The binder covers a largely helical surface of a DUF86 domain-containing protein from Rufibacter, where charged and polar side chains lie among hydrophobic ones. It is a nanobody of 119 residues, and it meets this surface with its three CDR loops and part of its framework. Nothing here has been measured: the structures and all changes in binding are computed.

Target sequence: MRNKQGDVQRLQHIADAISDIEAFTKGVTFDSFSSNRMMVLACVKCFEIIGEAAGHLSEETKAEYTSIDWRNVKAFRNLMVHEYFKVSDRLVWQIIESNLPDLKRVVAKAIAALNTNLD

Starting nanobody: QVQLVESGGGLVQAGGSLRLSCAASGSSISDSDMGWYRQAPGKQRELVATILGADITAYADSVKGRFTISRDNAKNTVYLQMNSLKPEDTAVYYCRHILYVDGLYYYYWGQGTQVTVSS

Predicted structure:
């Protein structure tokens, strides 16, 4: 289990990956998303980064932000496997629409709080 | 060694219900990617339902609203509740477990359980 000192970097990796997903999908419909395999795979790679970083967050940080189910966020790293079975476009899109807005907000709040404590 | 054992298949009349179970051993299914796939004679194996993390689920369009995937971490078991069964649901049903360890994905499949839906 990693300590709290590295959590700012892990949260920053999550924030950057969310920003990338948002940039990739700006103005995109599901139909366009699902027919653009490069975009789908790019988003899935970003979700792998998010899931890996979330898996290394300290228990202290996860306990402070319980509005996010960090077990779900950690599981985003498995989305690449779903692409091998060609099932995951709808799942990936569902996660973008349903999970990312709250995760983005909570991660930004956590970064701000941790930076304040370091000062 | 990871093993998956499916049970609960059988013969049922159209409109009926069955509950499939997949008991895992040799690895915890907590927060992992578990899924149900099926293969009808002469067809390719297709996803039926998947559960990711704590409670993120996805379903094939052909079963949405009729089938429910769930997981009992204490029993290390994943379930597929199949309601309103149709003859088209006839297939061998397979459980799948995906582990992510040190950046690598490991895939485990059960031996399958036959579901036959008579008209």
């Amino acid at each position: 289990m990693r300590n709290k000192q590295g959590d700012v970097q892990r949260l920053q990796h999550i924030a950057d990956a969310i920003s990338d997903i948002e940039a990739f999908t700006k103005g995109v419909t599901f139909d366009s998303f699902s027919s653009n395999r490069m975009m789908v795979l790019a988003c899935v790679k970003c979700f792998e980064i998010i899931g890996e970083a979330a898996g290394h967050l300290s228990e202290e940080t996860k306990a402070e932000y319980t509005s996010i189910d960090w077990r779900n966020v950690k599981a985003f790293r498995n989305l690449m496997v779903h692409e091998y079975f060609k099932v995951s476009d709808r799942l990936v899109w569902q996660i973008i629409e349903s999970n990312l807005p709250d995760l983005k907000r909570v991660v930004a709040k956590a970064i701000a709080a941790l930076n304040t404590n370091l000062d | 060694q990871v093993q998956l054992v499916e049970s609960g298949g059988g013969l049922v009349q159209a409109g009926g219900s069955l509950r499939l179970s997949c008991a895992a051993s040799g690895s915890s299914i907590s927060d992992s990617d578990m899924g149900w796939y099926r293969q009808a004679p002469g067809k390719q194996r297709e996803l039926v339902a998947t559960i990711l993390g704590a409670d993120i689920t996805a379903y094939a369009d052909s079963v949405k609203g009729r089938f429910t995937i769930s997981r009992d971490n204490a029993k290390n078991t994943v379930y597929l509740q199949m309601n309103s069964l149709k003859p088209e649901d006839t297939a061998v049903y397979y459980c799948r477990h995906i582990l992510y360890v040190d950046g690598l994905y490991y895939y485990y499949w059960g031996q399958g359980t036959q579901v036959t839906v008579s008209s």

Numbering runs sequentially along each chain and follows no antibody scheme. At the start, CDR1 touches target R71, N78 and H82, while CDR2 meets target R71, N72, A75, L91 and Q94. CDR3 reaches target E48, E52, R77, N78, V81 and F85, and the framework rests against target F85 and V87. Every replacement is in the binder, and each mutant is compared with the incumbent, the best design so far.

## Mutant 1: position 55

When D55E is introduced, the predicted complex is weaker. In CDR2, D55 forms hydrogen bonds with target N72 through both backbone and side chain. Glutamate keeps the charge but adds a methylene, which may carry the carboxylate past its partner. The mutant cannot be placed reliably on the target, so this remains an inference.

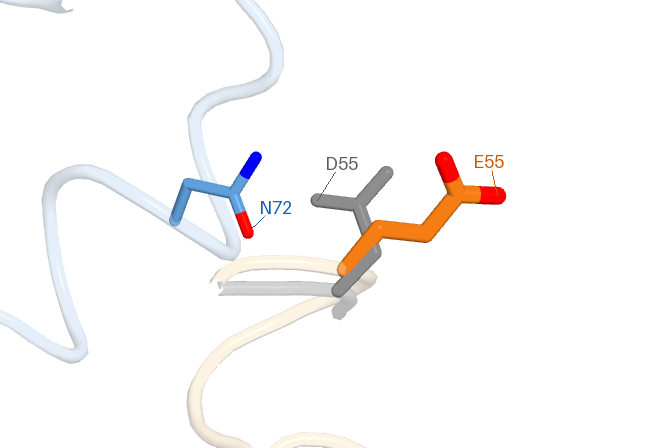
D55E beside target N72, with the old side chain in gray, the new in orange and the target in blue. Only one of the repeated predictions is pictured each time, with dashes for its possible hydrogen bonds; the text follows the consensus of the predictions, so the two can differ.

## Mutant 2: position 52

Consider L52R, which is predicted to worsen binding greatly. L52 of CDR2 lies against the small, nonpolar target A75. Arginine probably brings too much length and charge to that spot, and no dependable binding mode emerges.

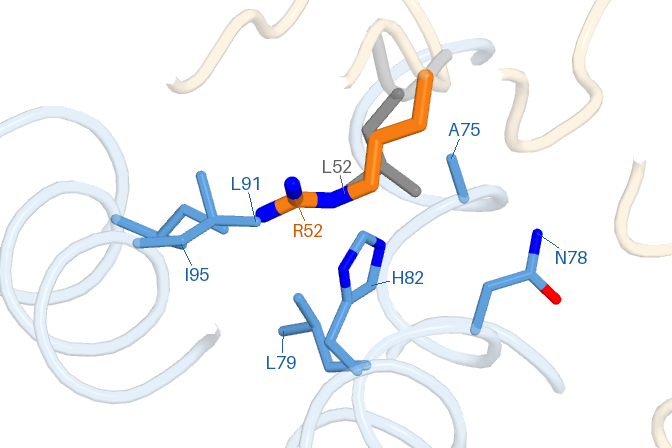
L52R laid onto the earlier design's pose, near target A75, L79, H82 and L91.

## Mutant 3: CDR1 and CDR3

Following D33I+I98L+Y105R+Y107E, the binder is expected to hold the target far less tightly. In the incumbent, D33 hydrogen-bonds to target H82, and I98, Y105 and Y107 gather around target V81. The mutant, whose placement is uncertain, removes a hydrogen-bonding group and puts two charges near that valine. Either could hurt, but the effects cannot be separated.

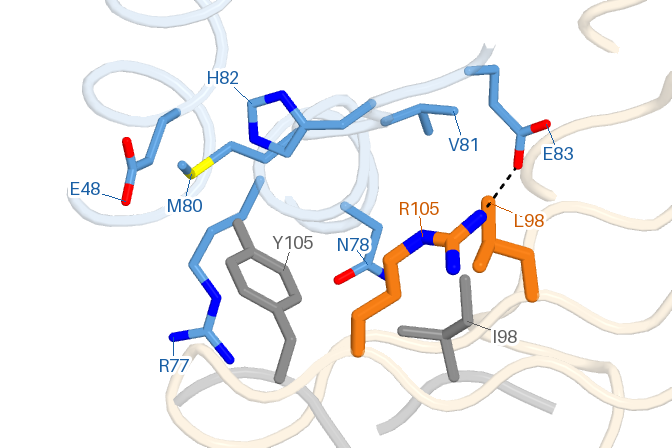
Y105R and I98L, with target R77, N78, V81 and H82.

## Mutant 4: position 58

The binder bearing A58F is predicted to stick to the target better than the incumbent. Alanine at this CDR2 position reaches only target L91, whereas phenylalanine also meets R90. The ring probably helps by covering both the leucine and the aliphatic stem of the arginine. A58F is carried forward.

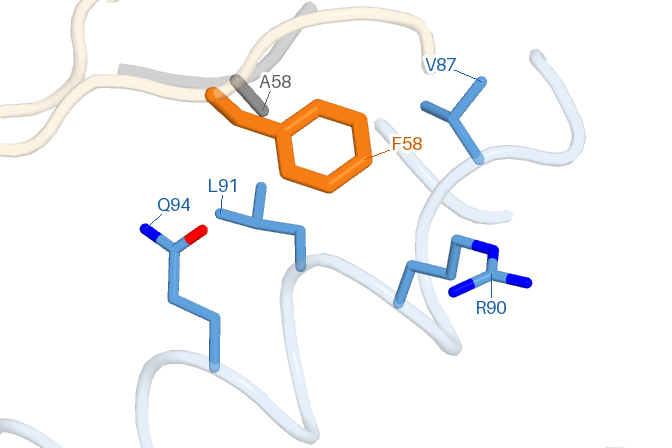
A58F among target V87, R90, L91 and Q94.

## Mutant 5: position 54

For A54F, predicted affinity is severely compromised. A54 of CDR2 touches target R71, and its backbone hydrogen-bonds to target N72. With phenylalanine, the binder finds no convincing position. The loop, with its present sequence, may be unable to accommodate the ring while keeping that bond.

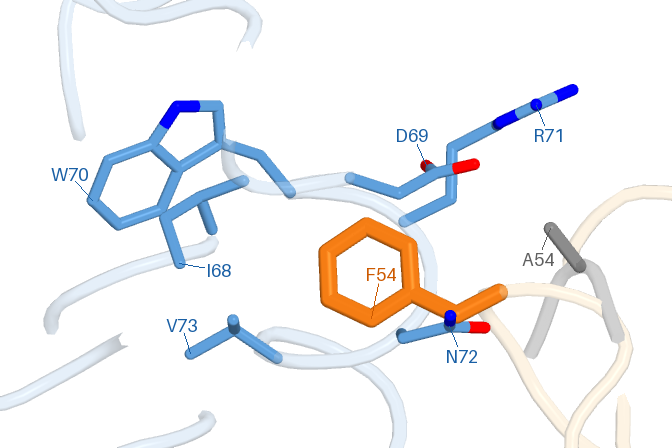
A54F laid onto the earlier design's pose, beside target D69, R71 and N72.

## Mutant 6: position 52

When L52Y is introduced, the modelled complex is much weaker and its geometry uncertain. Tyrosine is uncharged, yet it fares as poorly as arginine. Both are larger and more polar than leucine, suggesting that the space by target A75 suits a moderate aliphatic side chain.

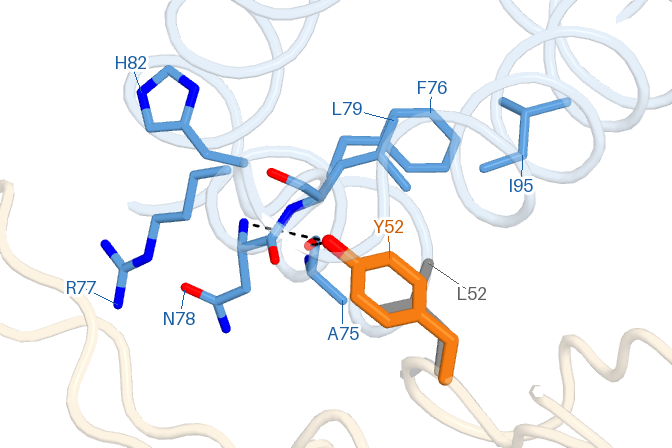
L52Y near target A75, F76, L79 and H82.

## Mutant 7: position 56

Consider I56E, which sharply worsens computed binding. I56 of CDR2 rests against target N72, while the glutamate mutant has no reliable fit. A likely cost is the exchange of a branched hydrocarbon for a carboxylate that must shed water to enter the interface.

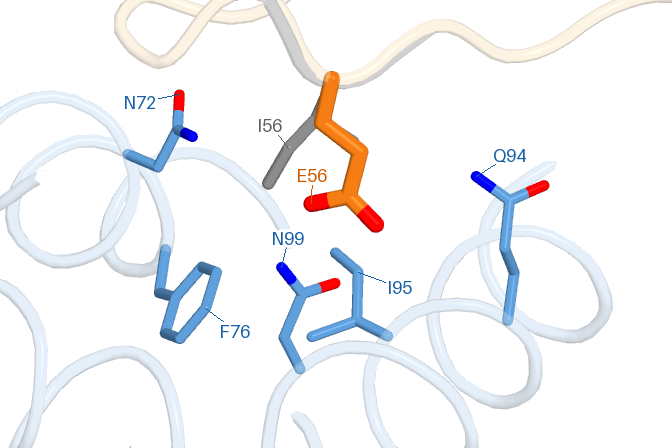
I56E laid onto the earlier design's pose, near target N72, F76 and I95.

## Mutant 8: CDR2 and CDR3

Following I56E+F58A+D102G+L104S, the binder is predicted to bind far less tightly, with no settled orientation. The set repeats the unfavorable glutamate and withdraws the ring from target R90 and L91. Binder D102 and L104 make no consistent target contact in the incumbent, and the effect of replacing them is hidden among the other changes.

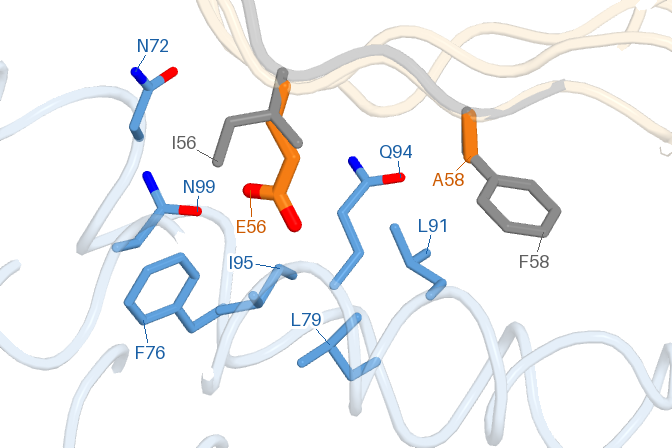
F58A and I56E laid onto the earlier design's pose, with target N72, F76, L91 and Q94.

## Mutant 9: along CDR2

The binder bearing G53A+A54F+D55G+F58A is expected to stick far worse than the incumbent. G53 only grazes target R71, N72 and A75, but glycine may allow the loop a particular turn. The mutant also gives up the D55 side chain that bonds to target N72, along with the F58 ring. Its own contacts are uncertain, and no single replacement can be blamed.

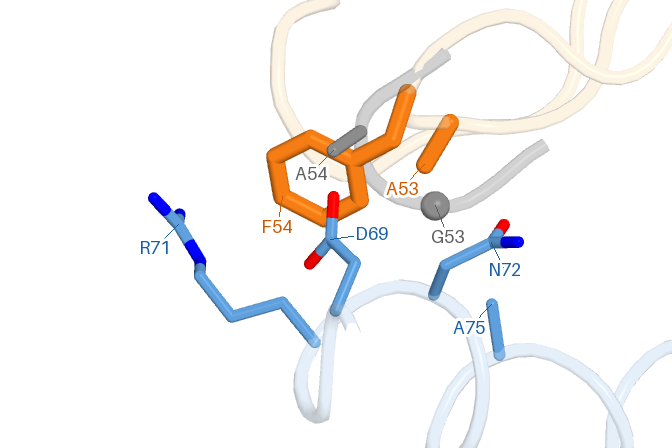
A54F and G53A beside target D69, R71, N72 and A75.

## Mutant 10: CDR2 and position 107

For G53S+A54R+F58A+Y107F, computed affinity is heavily compromised. Arginine at 54 would put a positive charge near target R71, and the ring at 58 is again absent. Y107F retains an aromatic group where the incumbent touches target V81 and F85, but with several changes and no trustworthy structure, its own effect is unknown.

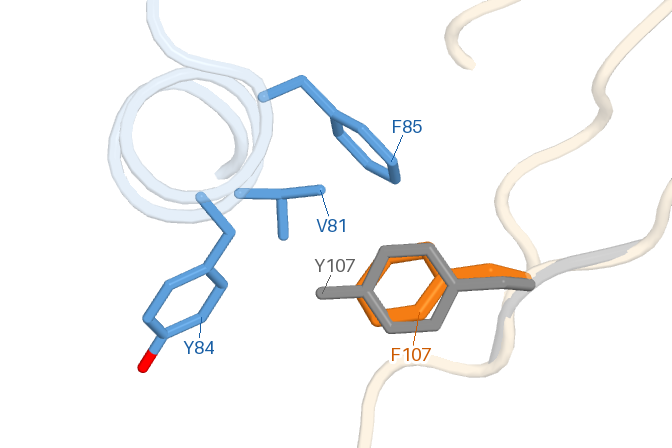
Y107F laid onto the earlier design's pose, near target V81, Y84 and F85.

## Mutant 11: CDR2 and position 100

When L52R+G53A+F58H+Y100H is introduced, the predicted complex is far weaker and poorly defined. L52R, already damaging alone, could account for this. The histidines also put smaller, polar rings where F58 meets target R90 and L91 and where Y100 meets target E52 and R77.

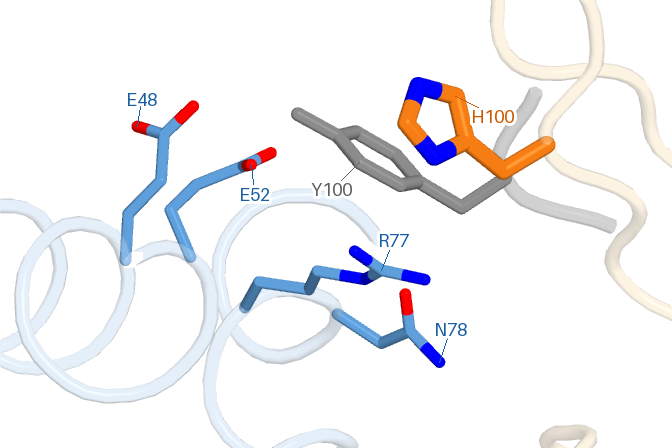
Y100H laid onto the earlier design's pose, with target E48, E52, R77 and N78.

## Mutant 12: position 105

Consider Y105N, which leaves predicted binding about the same. Y105 of CDR3 hydrogen-bonds to the backbone of target R77 and lies against N78 and V81. Asparagine keeps only the V81 contact, so the tyrosine's other interactions seem to offer little net benefit. The incumbent stays.

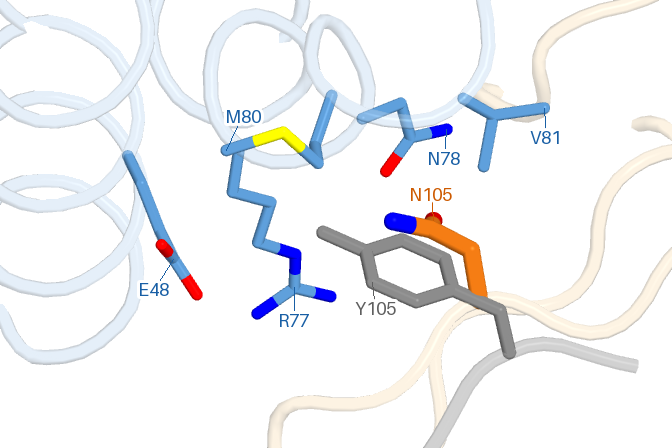
Y105N beside target R77, N78 and V81.

## Mutant 13: position 98

Following I98V, the binder is expected to bind about as tightly as the incumbent. Valine is one carbon smaller but still reaches target V81 from CDR3, which appears sufficient. Elsewhere, binder D33 loses its packing against target H82 without evident cost. The replacement is not adopted here.

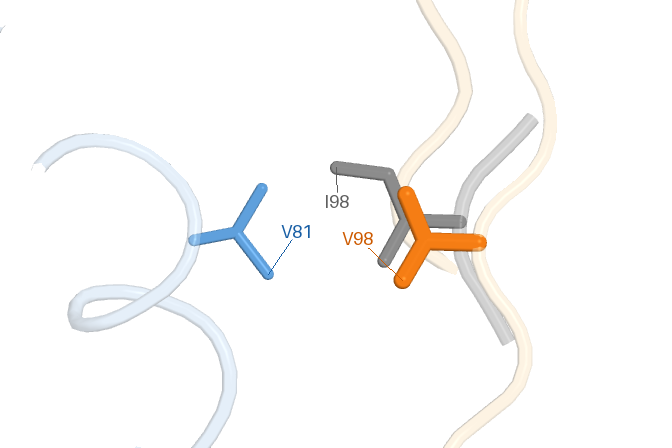
I98V beside target V81.

## Mutant 14: CDR2 and CDR3

The binder bearing A54F+D55N+I98V+Y105N is predicted to stick better than the incumbent. F54 preserves the contact with target R71 and the backbone bond to N72. N55 keeps the aspartate's hydrogen bonds to target N72 while removing a negative charge close to target D69. In CDR3, V98 and N105 relinquish the packing against target V81, the first just brushing target N78 and the second hydrogen-bonding to it instead of to R77. Binder D33 loses its hold on target H82.

A54F alone is strongly unfavorable, so its effect evidently depends on its companions. Relief of charge repulsion by the neighboring D55N is a plausible explanation, although no mutant isolates it. All four replacements are carried forward alongside A58F.

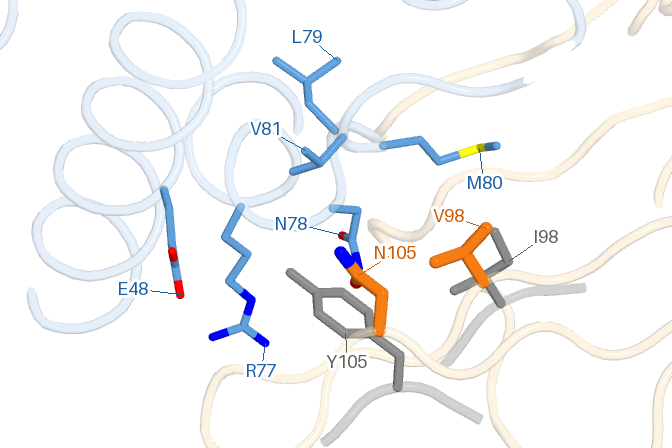
Y105N and I98V, with target R77, N78 and V81.

## Mutant 15: position 100

For Y100F, predicted affinity is compromised. Y100 of CDR3 hydrogen-bonds to target E48 and E52, and its ring lies against E52 and R77. Phenylalanine retains only the R77 contact. Binder D33 regains its bond to target H82, but this apparently does not make up for the missing hydroxyl. Tyrosine stays.

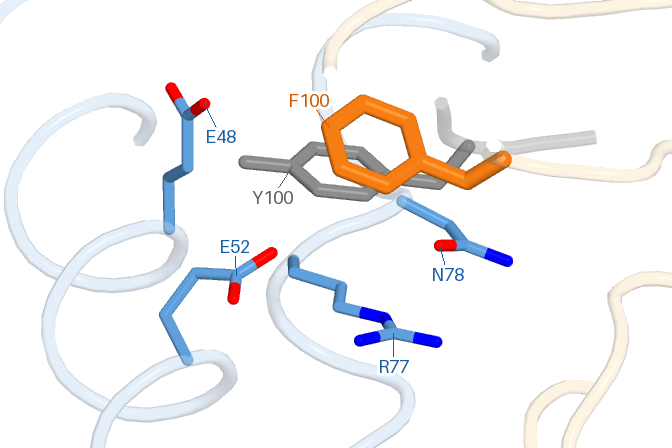
Y100F among target E48, E52, R77 and N78.

## Mutant 16: position 54

When F54T is introduced, the computed complex is much weaker, and the binder can no longer be positioned with confidence. Threonine removes the broad face presented to target R71, and its branch close to the main chain may disturb the backbone bond to target N72. Size alone is an unlikely explanation, since alanine serves in earlier incumbents.

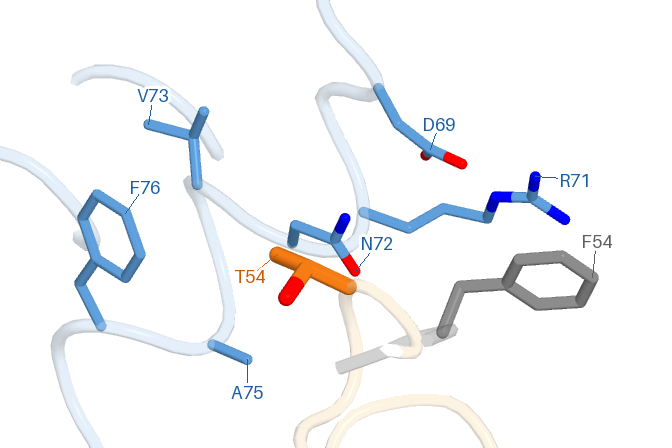
F54T laid onto the earlier design's pose, near target D69, R71 and N72.

## Mutant 17: position 50

Consider T50L, which improves predicted binding. T50 of CDR2 makes only glancing contact with target L91, whereas leucine settles against target H82. Binder D33 recovers its hydrogen bond and packing with that histidine, and binder L52 shifts to it from target A75. Although binder Y100 loses its packing against target E52, the fuller enclosure of H82 probably outweighs this. T50L is carried forward.

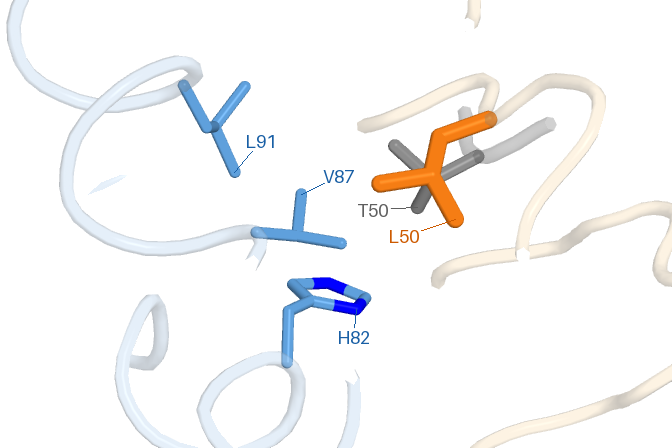
T50L with target H82, V87 and L91.

## Mutant 18: position 58

Following F58A, the binder is predicted to bind far less tightly. In the incumbent, F58 spans target V87, R90 and L91, while alanine reaches only L91. The framework also loses the salt bridge from D61 to target R90 and the contact of W109 with target F85. Contacts gained by binder L47 with target F85 and binder Y100 with target E52 do not compensate. The ring may therefore help seat the framework as well, and it is retained.

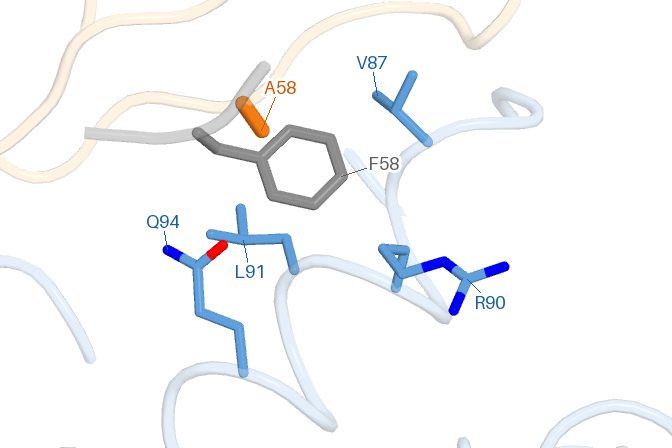
F58A among target V87, R90, L91 and Q94.

## The resulting design

The best design is mutant 17, which carries T50L+A54F+D55N+A58F+I98V+Y105N. It is predicted to bind far better than the starting nanobody, and its interface is modelled with confidence.

Final sequence: QVQLVESGGGLVQAGGSLRLSCAASGSSISDSDMGWYRQAPGKQRELVALILGFNITFYADSVKGRFTISRDNAKNTVYLQMNSLKPEDTAVYYCRHVLYVDGLNYYYWGQGTQVTVSS

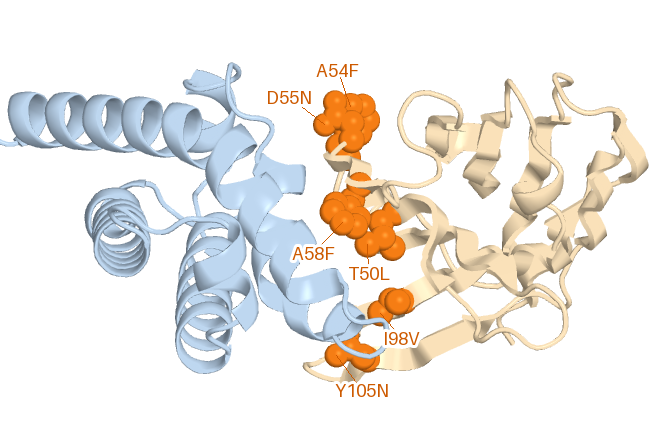
The whole final complex, with the target in pale blue, the binder in pale orange and the side chains that differ from the start as orange spheres.

## What the target asks of a binder

The predictions favor hydrophobic coverage from CDR2. The clearest preference is for phenylalanine at 58, over target V87, R90 and L91. Leucines at 50 and 52 join D33 around target H82, and I56 lies against target N72 and F76. Binder positions 54 and 55 supply hydrogen bonds to target N72, with phenylalanine at 54 favored only in the combination that includes neutral N55.

In CDR3, the predictions prefer tyrosine to phenylalanine at 100, although its hydrogen bonds to the target's glutamates do not appear in the final model. Positions 98 and 105, near target V81, tolerate the smaller valine and asparagine. Framework Y37, L47 and W109 cover target F85 and V87, and D61 pairs with target R90, but no mutant tests these positions directly.

The predictions disfavor arginine or tyrosine at 52, threonine at 54, glutamate at 55 or 56, and alanine at 58. They favor a binder that keeps its nonpolar contacts uncharged and well fitted, and meets target N72 with short hydrogen-bonding groups.